# Designing a minibinder against a SixA phosphatase family protein

The target was a SixA phosphatase family protein from Acetobacterium.

Target sequence: MKELILIRHGKAEKRGTVFPDRNRRLVLKGINQLNKDIPFLGKYLKNKQAVYLWSSGITRAIETARIIKDICNIDKIETCEFIETGDYDELTDKLSKTEDNCTIIVVGHEPDLSEWTYRFCEKNVIIKKGCALLIEIHQVDQGSGKMRWIAEPGEYQEKIV

Starting minibinder: MSLAERLERIARRIFRLLLEGGEIAVLFQLSREEYREVVDILAGGEVTFDEVVDFFVEFSKEELGVEFSPEEDEALHELMEDLLDAILNYGERR

The two are predicted to dock like this:
Amino acid sequence: MKELILIRHGKAEKRGTVFPDRNRRLVLKGINQLNKDIPFLGKYLKNKQAVYLWSSGITRAIETARIIKDICNIDKIETCEFIETGDYDELTDKLSKTEDNCTIIVVGHEPDLSEWTYRFCEKNVIIKKGCALLIEIHQVDQGSGKMRWIAEPGEYQEKIV
Amino acid sequence: MSLAERLERIARRIFRLLLEGGEIAVLFQLSREEYREVVDILAGGEVTFDEVVDFFVEFSKEELGVEFSPEEDEALHELMEDLLDAILNYGERR
């Protein structure tokens, strides 16, 4: 069994205001909300043996991943092209190569995170910016998982159990 | 087809999907071609992201035929912004 934590990057600059679009950064409101929420994720992660942090290479995702890395004391961020492209098969391939009883955090984008949640859990959820969702992965090669919690911005303390 | 006709066609499609199954229906049931059309409209440079959001919001309000409180209007704008953002994320990867 593996834990997969899907996180959508925080609130970013409005589309159409920064060029190219991939250079849009988190706004102060997004950064502040992550700083308030991520410590509760860090508390959840404290007793985990192996924690990995994978991110899209897009600026707003990397900035979100850096906040997670620093607050949760994670060793490094691994940039994965499949998170930017939404490639489910590449996600499952990489998951199959990780050890059992690890926790993988993925920082990505809609609509892919919702599509992946559906593929693993057959649950339709909308994932807001700054939201975190935990899936227990039972069989990676069959896309079999169970959704344990979903935490929207401001809900991390209450929902992450 | 004119820009206005293109916008109306997509807005109607999104509206219908929202009524049928909410935001999830929009994200999962728009075709690849419909995703691409949204990208192409914005790439054409004749309308901004905000103008498209406003068009989709106003189209939906007109189709529903009811008055929206300021709070409901803001919520619909946020919903449309988030949907359009997700659509563009997918379509731009093509």
């Amino acid at each position: 069994m593996k834990e997969l934590i899907l996180i959508r990057h925080g609130k970013a600059e409005k589309r159409g205001t920064v060029f190219p679009d991939r250079n849009r950064r988190l706004v102060l409101k997004g950064i502040n909300q992550l700083n308030k929420d991520i410590p509760f994720l860090g508390k959840y992660l404290k007793n985990k043996q192996a924690v990995y942090l994978w991110s899209s290479g897009i600026t707003r995702a990397i900035e979100t991943a850096r906040i997670i890395k620093d607050i949760c004391n994670i060793d490094k961020i691994e940039t994965c092209e499949f998170i930017e492209t939404g490639d489910y098969d590449e996600l499952t391939d990489k998951l199959s190569k990780t050890e059992d009883n690890c926790t993988i955090i993925v920082v990505g984008h809609e609509p892919d995170l919702s599509e992946w949640t559906y593929r693993f859990c057959e649950k339709n959820v909308i994932i807001k910016k700054g939201c975190a969702l935990l899936i227990e992965i039972h069989q990676v090669d069959q896309g079999s998982g169970k959704m344990r919690w979903i935490a929207e911005p401001g809900e991390y303390q209450e929902k992450i159990v | 087809m004119s820009l206005a006709e293109r916008l109306e066609r997509i807005a109607r499609r999104i509206f219908r999907l929202l009524l049928e199954g909410g935001e999830i229906a929009v994200l999962f049931q728009l075709s690849r071609e419909e995703y691409r059309e949204v990208v192409d409209i914005l790439a054409g440079g004749e309308v901004t992201f905000d103008e498209v959001v406003d068009f989709f919001v106003e189209f939906s309000k007109e189709e529903l035929g009811v008055e929206f409180s300021p709070e409901e209007d803001e919520a619909l704008h946020e919903l449309m912004e988030d949907l359009l953002d997700a659509i563009l994320n997918y379509g731009e990867r093509r």

All structures and binding effects described here came from computation, not from measurement.

## The binder's outlying helices

Trial 1 made E20R + L42F, in helices 1 and 3 of the binder, where neither original residue had a lasting contact with the target. The pair was predicted to stabilize the complex and became the best design so far. The new side chains also stayed clear of the target, but binder D82 gained a salt bridge to target K129, and binder E92 moved away from the like charge of target D21. Some contacts lapsed, including a hydrogen bond from binder N89 to target R60. Any benefit was probably indirect and could not be assigned to either substitution.

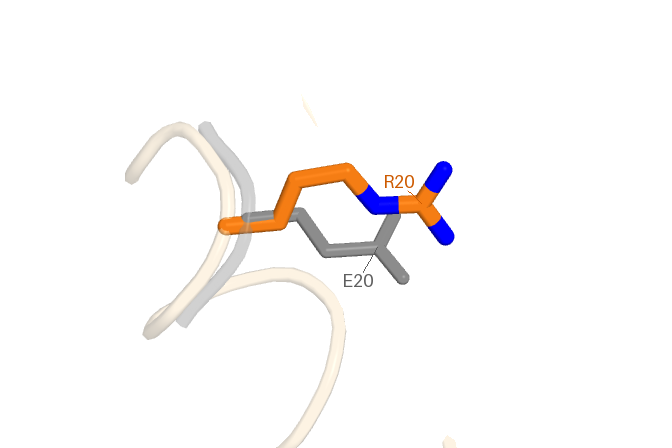
E20R, with no target residue near enough to draw; close-ups show the old side chain in gray, the new one in orange and target residues in blue. Here and below, any dashes link polar atoms that lie close in one sampled model; a bond that most other predictions lack is treated as absent in the text.

## Around the target's arginines and lysines

Trial 2 combined F49Y + D82Q. Binder F49, in helix 4, rested against target R15, while D82, in helix 5, formed salt bridges with target R8 and K129. The variant was predicted to bind far more weakly than the best design so far, and it had no reliable placement on the target. Glutamine cannot form a salt bridge, which made the lost charge a plausible cause, though the tyrosine may have contributed.

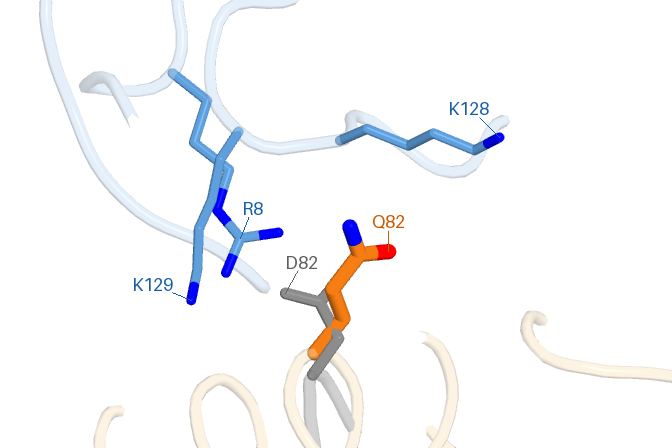
D82Q with target R8, K128 and K129.

Trial 3 put D82E + A86V + R93S into helix 5. Besides the salt bridges of D82, this involved the packing of A86 against target E110, and the links from R93 to target T85 and D112. A large destabilization was predicted, with no dependable bound structure to inspect. Keeping a negative charge at position 82 was not enough in this combination. The longer acid, the branched valine or the missing arginine could each have been responsible.

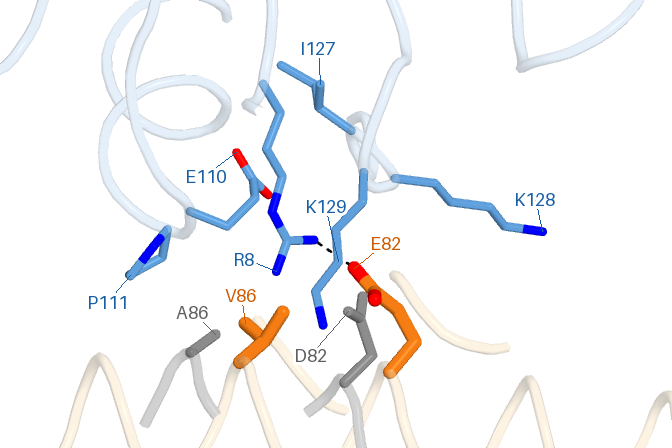
D82E + A86V with target R8, E110, P111, I127, K128 and K129.

In trial 4, L27I + D50Y changed a helix 2 leucine that lay against target P111 and a helix 4 aspartate paired with target K14. Predicted binding was much weaker, and the binder's position became uncertain. Tyrosine removed the charge that complemented the lysine, while isoleucine branches closer to the backbone than leucine and may have fitted differently.

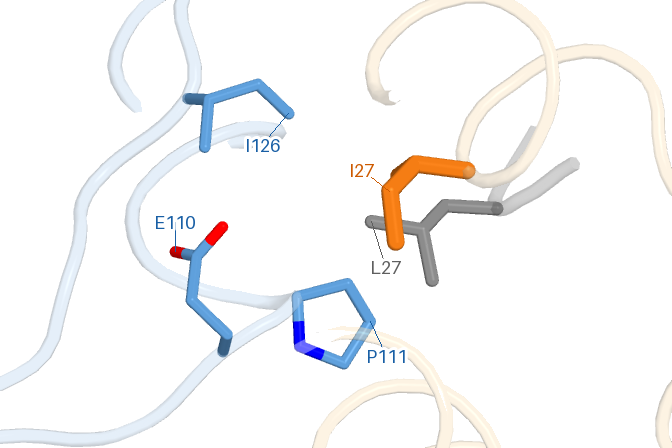
L27I with target E110, P111 and I126.

Trial 5 tried D50Y + E81W. Both binder acids lay near target K14, with D50 forming a salt bridge and E81, in helix 5, only grazing it. These substitutions were predicted to destabilize the complex greatly, leaving no convincing bound arrangement. Trading acids for aromatic rings beside a lysine probably cost electrostatic attraction. D50Y was common to this trial and the previous one, but it was never tested alone.

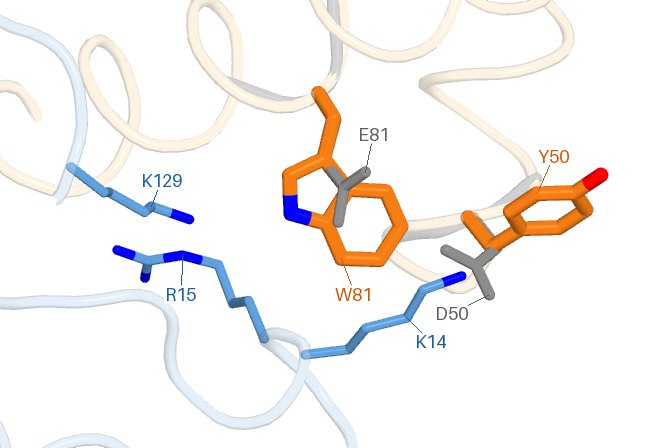
D50Y + E81W, with the variant laid onto the earlier design's pose, beside target K14, R15 and K129.

Trial 6 made the single substitution D85W. This helix 5 aspartate formed salt bridges with target R8, R15 and R24, and also had a backbone hydrogen bond with target R15. The variant was predicted to bind far more weakly and could not be placed with confidence. A small carboxylate suits a cluster of arginines, and tryptophan likely both crowded the site and left its positive charge unanswered.

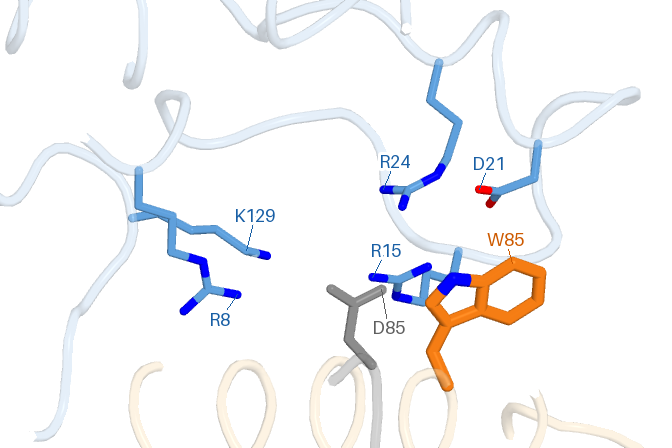
D85W with target R8, R15, D21, R24 and K129.

Trial 7 applied the same exchange one helical turn away, where D82W replaced the partner of target R8 and K129. Here too the complex was predicted to be much less stable, and no trustworthy pose emerged. This isolated position 82 as sensitive, although lost charge and added bulk could not be told apart.

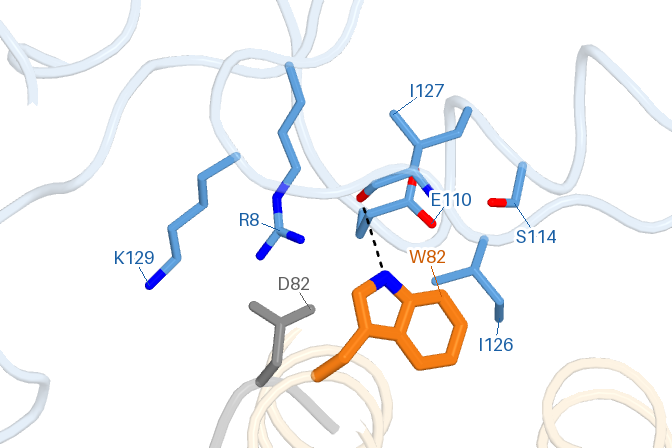
D82W with target R8, E110, S114, I126, I127 and K129.

## Helices 2 and 5 along the target's loops

Trial 8 brought together E8I + E23H + E81D. Binder E8, in helix 1, had no regular partner on the target; E23, in helix 2, leaned on target I126; and E81 brushed target K14. The combination was predicted to bind more weakly. H23 still met target I126, and D81 gained a salt bridge to target K129, but binder I24 and F28 lost their packing against target I126 and S114, respectively. Looser packing along helix 2 may have outweighed the new charge pair.

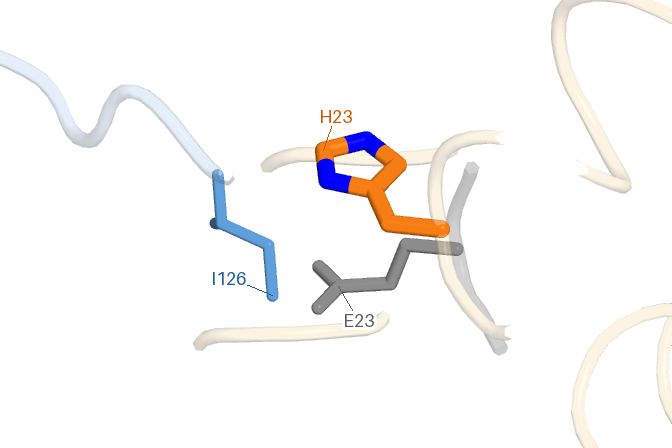
E23H with target I126.

In trial 9, Y90F removed the hydroxyl from a helix 5 ring that sat against target P111. The change was predicted to destabilize the complex. Phenylalanine kept the proline contact, and the binder even gained contacts elsewhere, so the modelled interactions did not explain the result.

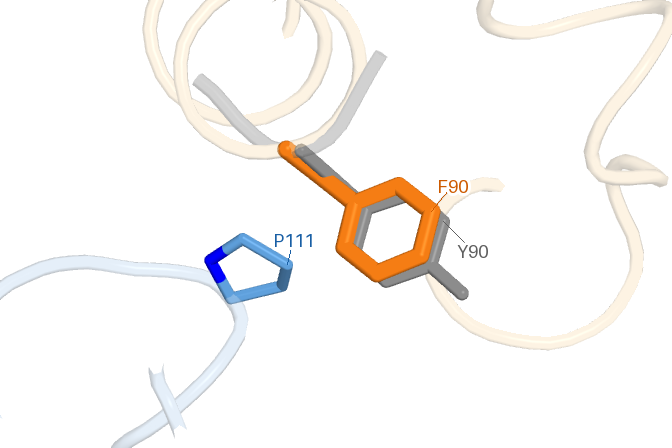
Y90F with target P111.

Trial 10 altered the neighboring positions with L88F + N89H. Binder L88 lay along target R15, and N89 hydrogen-bonded to that arginine and to the backbone of target E110. Weaker binding was predicted. F88 stayed against the arginine, whereas H89 gave up the asparagine's bonds to reach target H109 and the backbone of target E84. The compact amide may have suited this polar spot better, though neither substitution was tested separately.

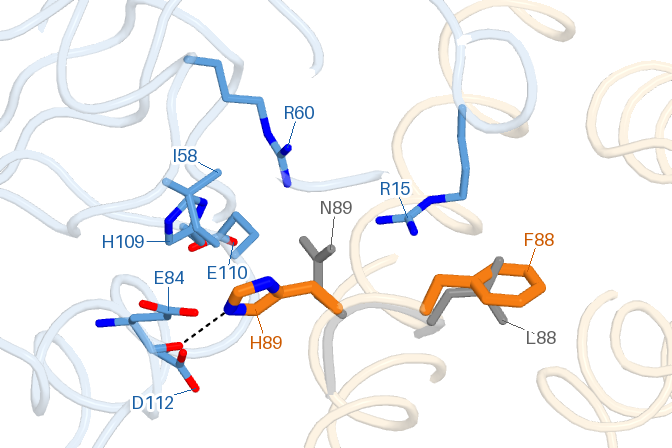
L88F + N89H with target R15, I58, R60, E84, H109, E110 and D112.

Trial 11 made L27M + D85F, replacing the leucine beside target P111 and the aspartate held by target R8, R15 and R24. The pair was predicted to destabilize the complex severely, and the binding geometry was unresolved. The methionine's role was unknown, but the result echoed D85W, suggesting that an aromatic ring was a poor substitute for the acid.

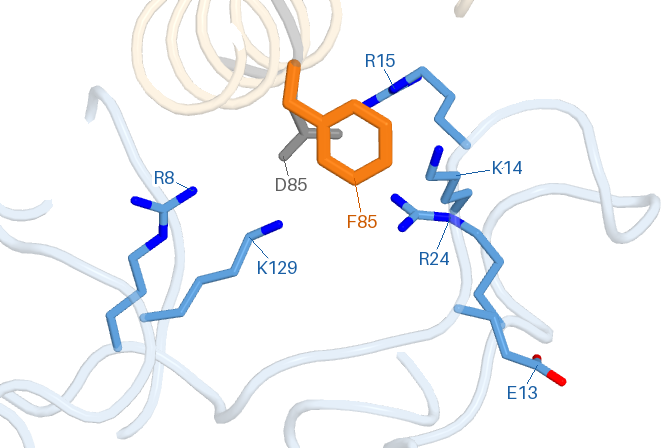
D85F, with the variant laid onto the earlier design's pose, among target R8, E13, K14, R15, R24 and K129.

Trial 12 tested A86D alone, at the helix 5 alanine that touched target E110. This variant was predicted to bind more tightly and became the best design so far. D86 formed a salt bridge with target R8, an attraction that apparently outweighed any cost of placing an acid near a glutamate. Farther away, binder E23 paired with target K128 and binder E78 with target K29. Helix 2 also repacked, with L27 leaving target P111 and F28 moving from target S114 to N124, so the benefit may not have been purely local.

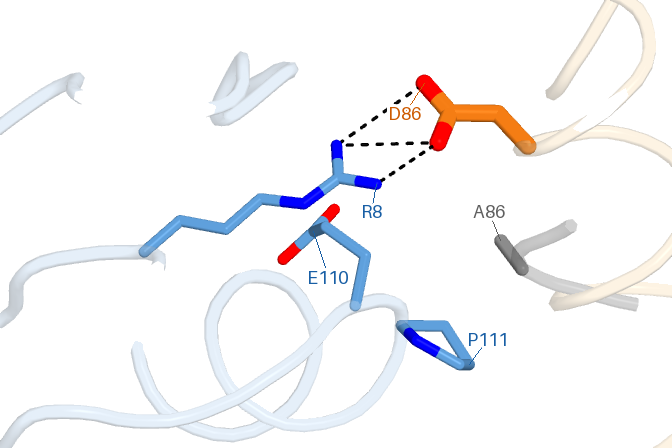
A86D with target R8, E110 and P111.

## The tip of helix 5 and the flanking helices

Trial 13 introduced E23Q + F28W + R93H. Binder E23 now paired with target K128, and F28 touched target N124. R93, at the tip of helix 5, bonded to the backbone of target T85, lay against target P111 and formed a salt bridge with target D112. The prediction was for far weaker binding. Q23 and H93 only skimmed the target, W28 settled against target S114 and E115, and binder D85 lost its bridge to target R8. The loss of these charge pairs was a likely cause, with no single substitution clearly to blame.

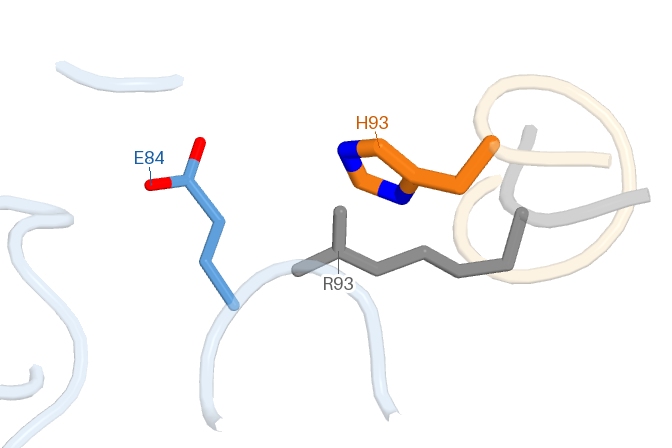
R93H beside target E84, with the old binder laid onto the new pose.

Trial 14 changed only that arginine, the partner of target T85, P111 and D112, through R93K. Predicted stability was essentially unchanged, and the best design so far kept its arginine. Lysine preserved the salt bridge and the proline contact without the backbone hydrogen bond, suggesting that a long, positive side chain was what mattered.

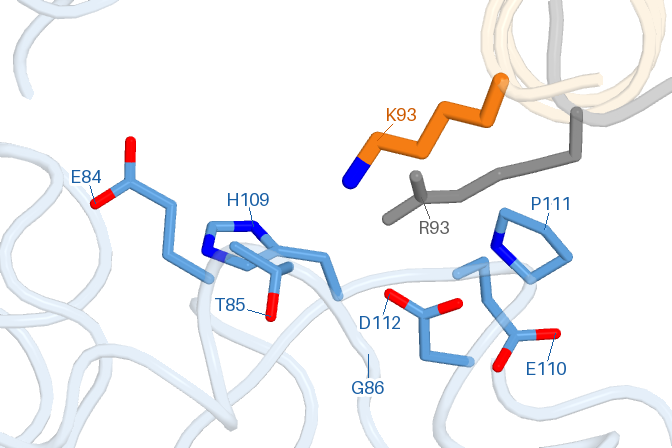
R93K with target E84, T85, G86, H109, E110, P111 and D112.

Trial 15 combined I24S + L79F + R93K. Binder I24, in helix 2, rested on target I126, L79 in helix 5 had no persistent target contact, and R93 held the same partners as before. Together they were predicted to stabilize the complex, and all three were carried forward. S24 hardly reached target I126, F79 stayed off the target, and K93 kept the arginine's contacts. Meanwhile, binder F28 gained packing against target I126, as did F49 against target K14. Since R93K alone was neutral, the gain probably involved one or both of the other substitutions, perhaps by letting those rings settle closer.

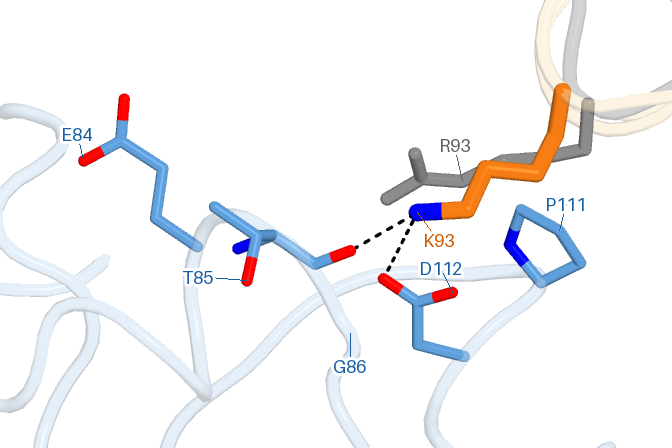
R93K with target E84, T85, G86, P111 and D112.

Trial 16 changed both rings with F28S + F49Y. Binder F28 lay across target N124, V125 and I126, and F49 against target K14 and R15. The variant was predicted to bind more weakly. S28 made no lasting contact, and Y49 kept only the arginine. Serine was probably too small to cover the loop as phenylalanine had, although reduced packing around target K14 may also have counted.

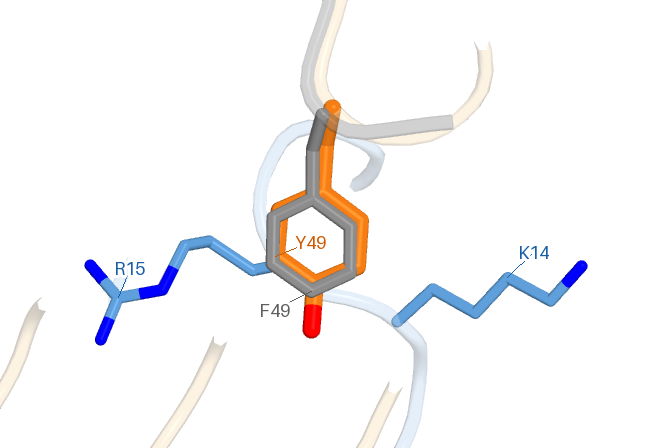
F49Y with target K14 and R15.

Trial 17 made E23P + L27Y + D86G. Binder E23 and D86 formed salt bridges with target K128 and R8, respectively, while L27 touched target I126. The set was predicted to destabilize the complex substantially. The binder shifted, both bridges disappeared, Y27 lay against target E110, P111 and S114, and F28 left its loop for target E115 and Y118. Besides removing charge, proline and glycine both tend to weaken helices, which may have added to the loss.

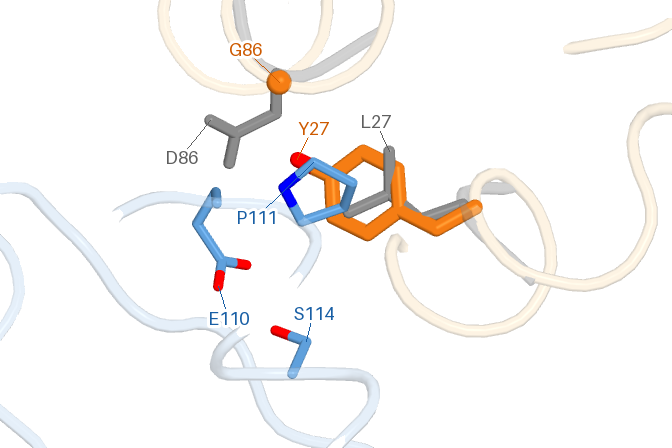
L27Y + D86G beside target E110, P111 and S114, with the old binder laid onto the new pose.

## The interface as a whole

The best design overall came from trial 15 and carried E20R + I24S + L42F + L79F + A86D + R93K. It was predicted to bind far more tightly than the starting design, with a confidently modelled interface.

Final sequence: MSLAERLERIARRIFRLLLRGGESAVLFQLSREEYREVVDIFAGGEVTFDEVVDFFVEFSKEELGVEFSPEEDEALHEFMEDLLDDILNYGEKR

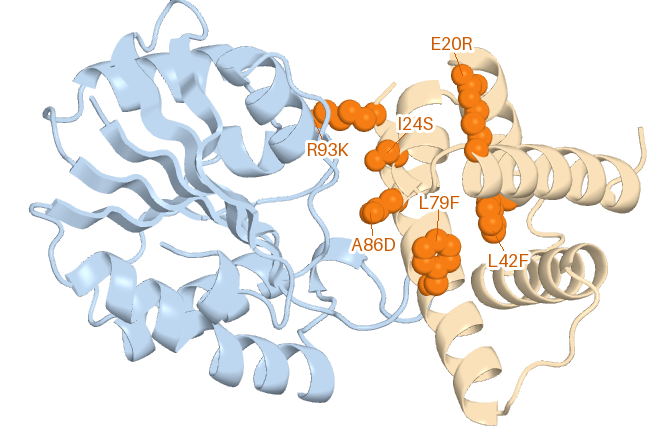
The whole final complex, with the target in pale blue, the binder in pale orange and side chains that differ from the start as orange spheres.

Above all, the predictions favored an acidic face on helix 5. Binder D82 paired with target K11 and K129, D85 with target R8, R15 and K129, and D86 with target R8. Binder E78, E81 and E92 extended that face, while E23 and D50 met target lysines from neighboring helices. At the tip, the preferred charge reversed: position 93 did about equally well with arginine or lysine opposite target D112.

Around these charges, the favored design kept hydrophobic side chains against the target's loops, with L27 and F28 on the stretch from target N124 to I126, and F49 and L88 along target R15. It also kept asparagine at 89 to hydrogen-bond with that arginine. Tyrosine was preferred over phenylalanine at 90, where the final model showed a hydrogen bond to target E110.

The clearest thing to avoid, by these predictions, was a bulky aromatic residue in place of D82 or D85. With less certainty, because the substitutions came in groups, they also argued against removing other paired charges, shrinking F28, or putting proline or glycine into the contact helices.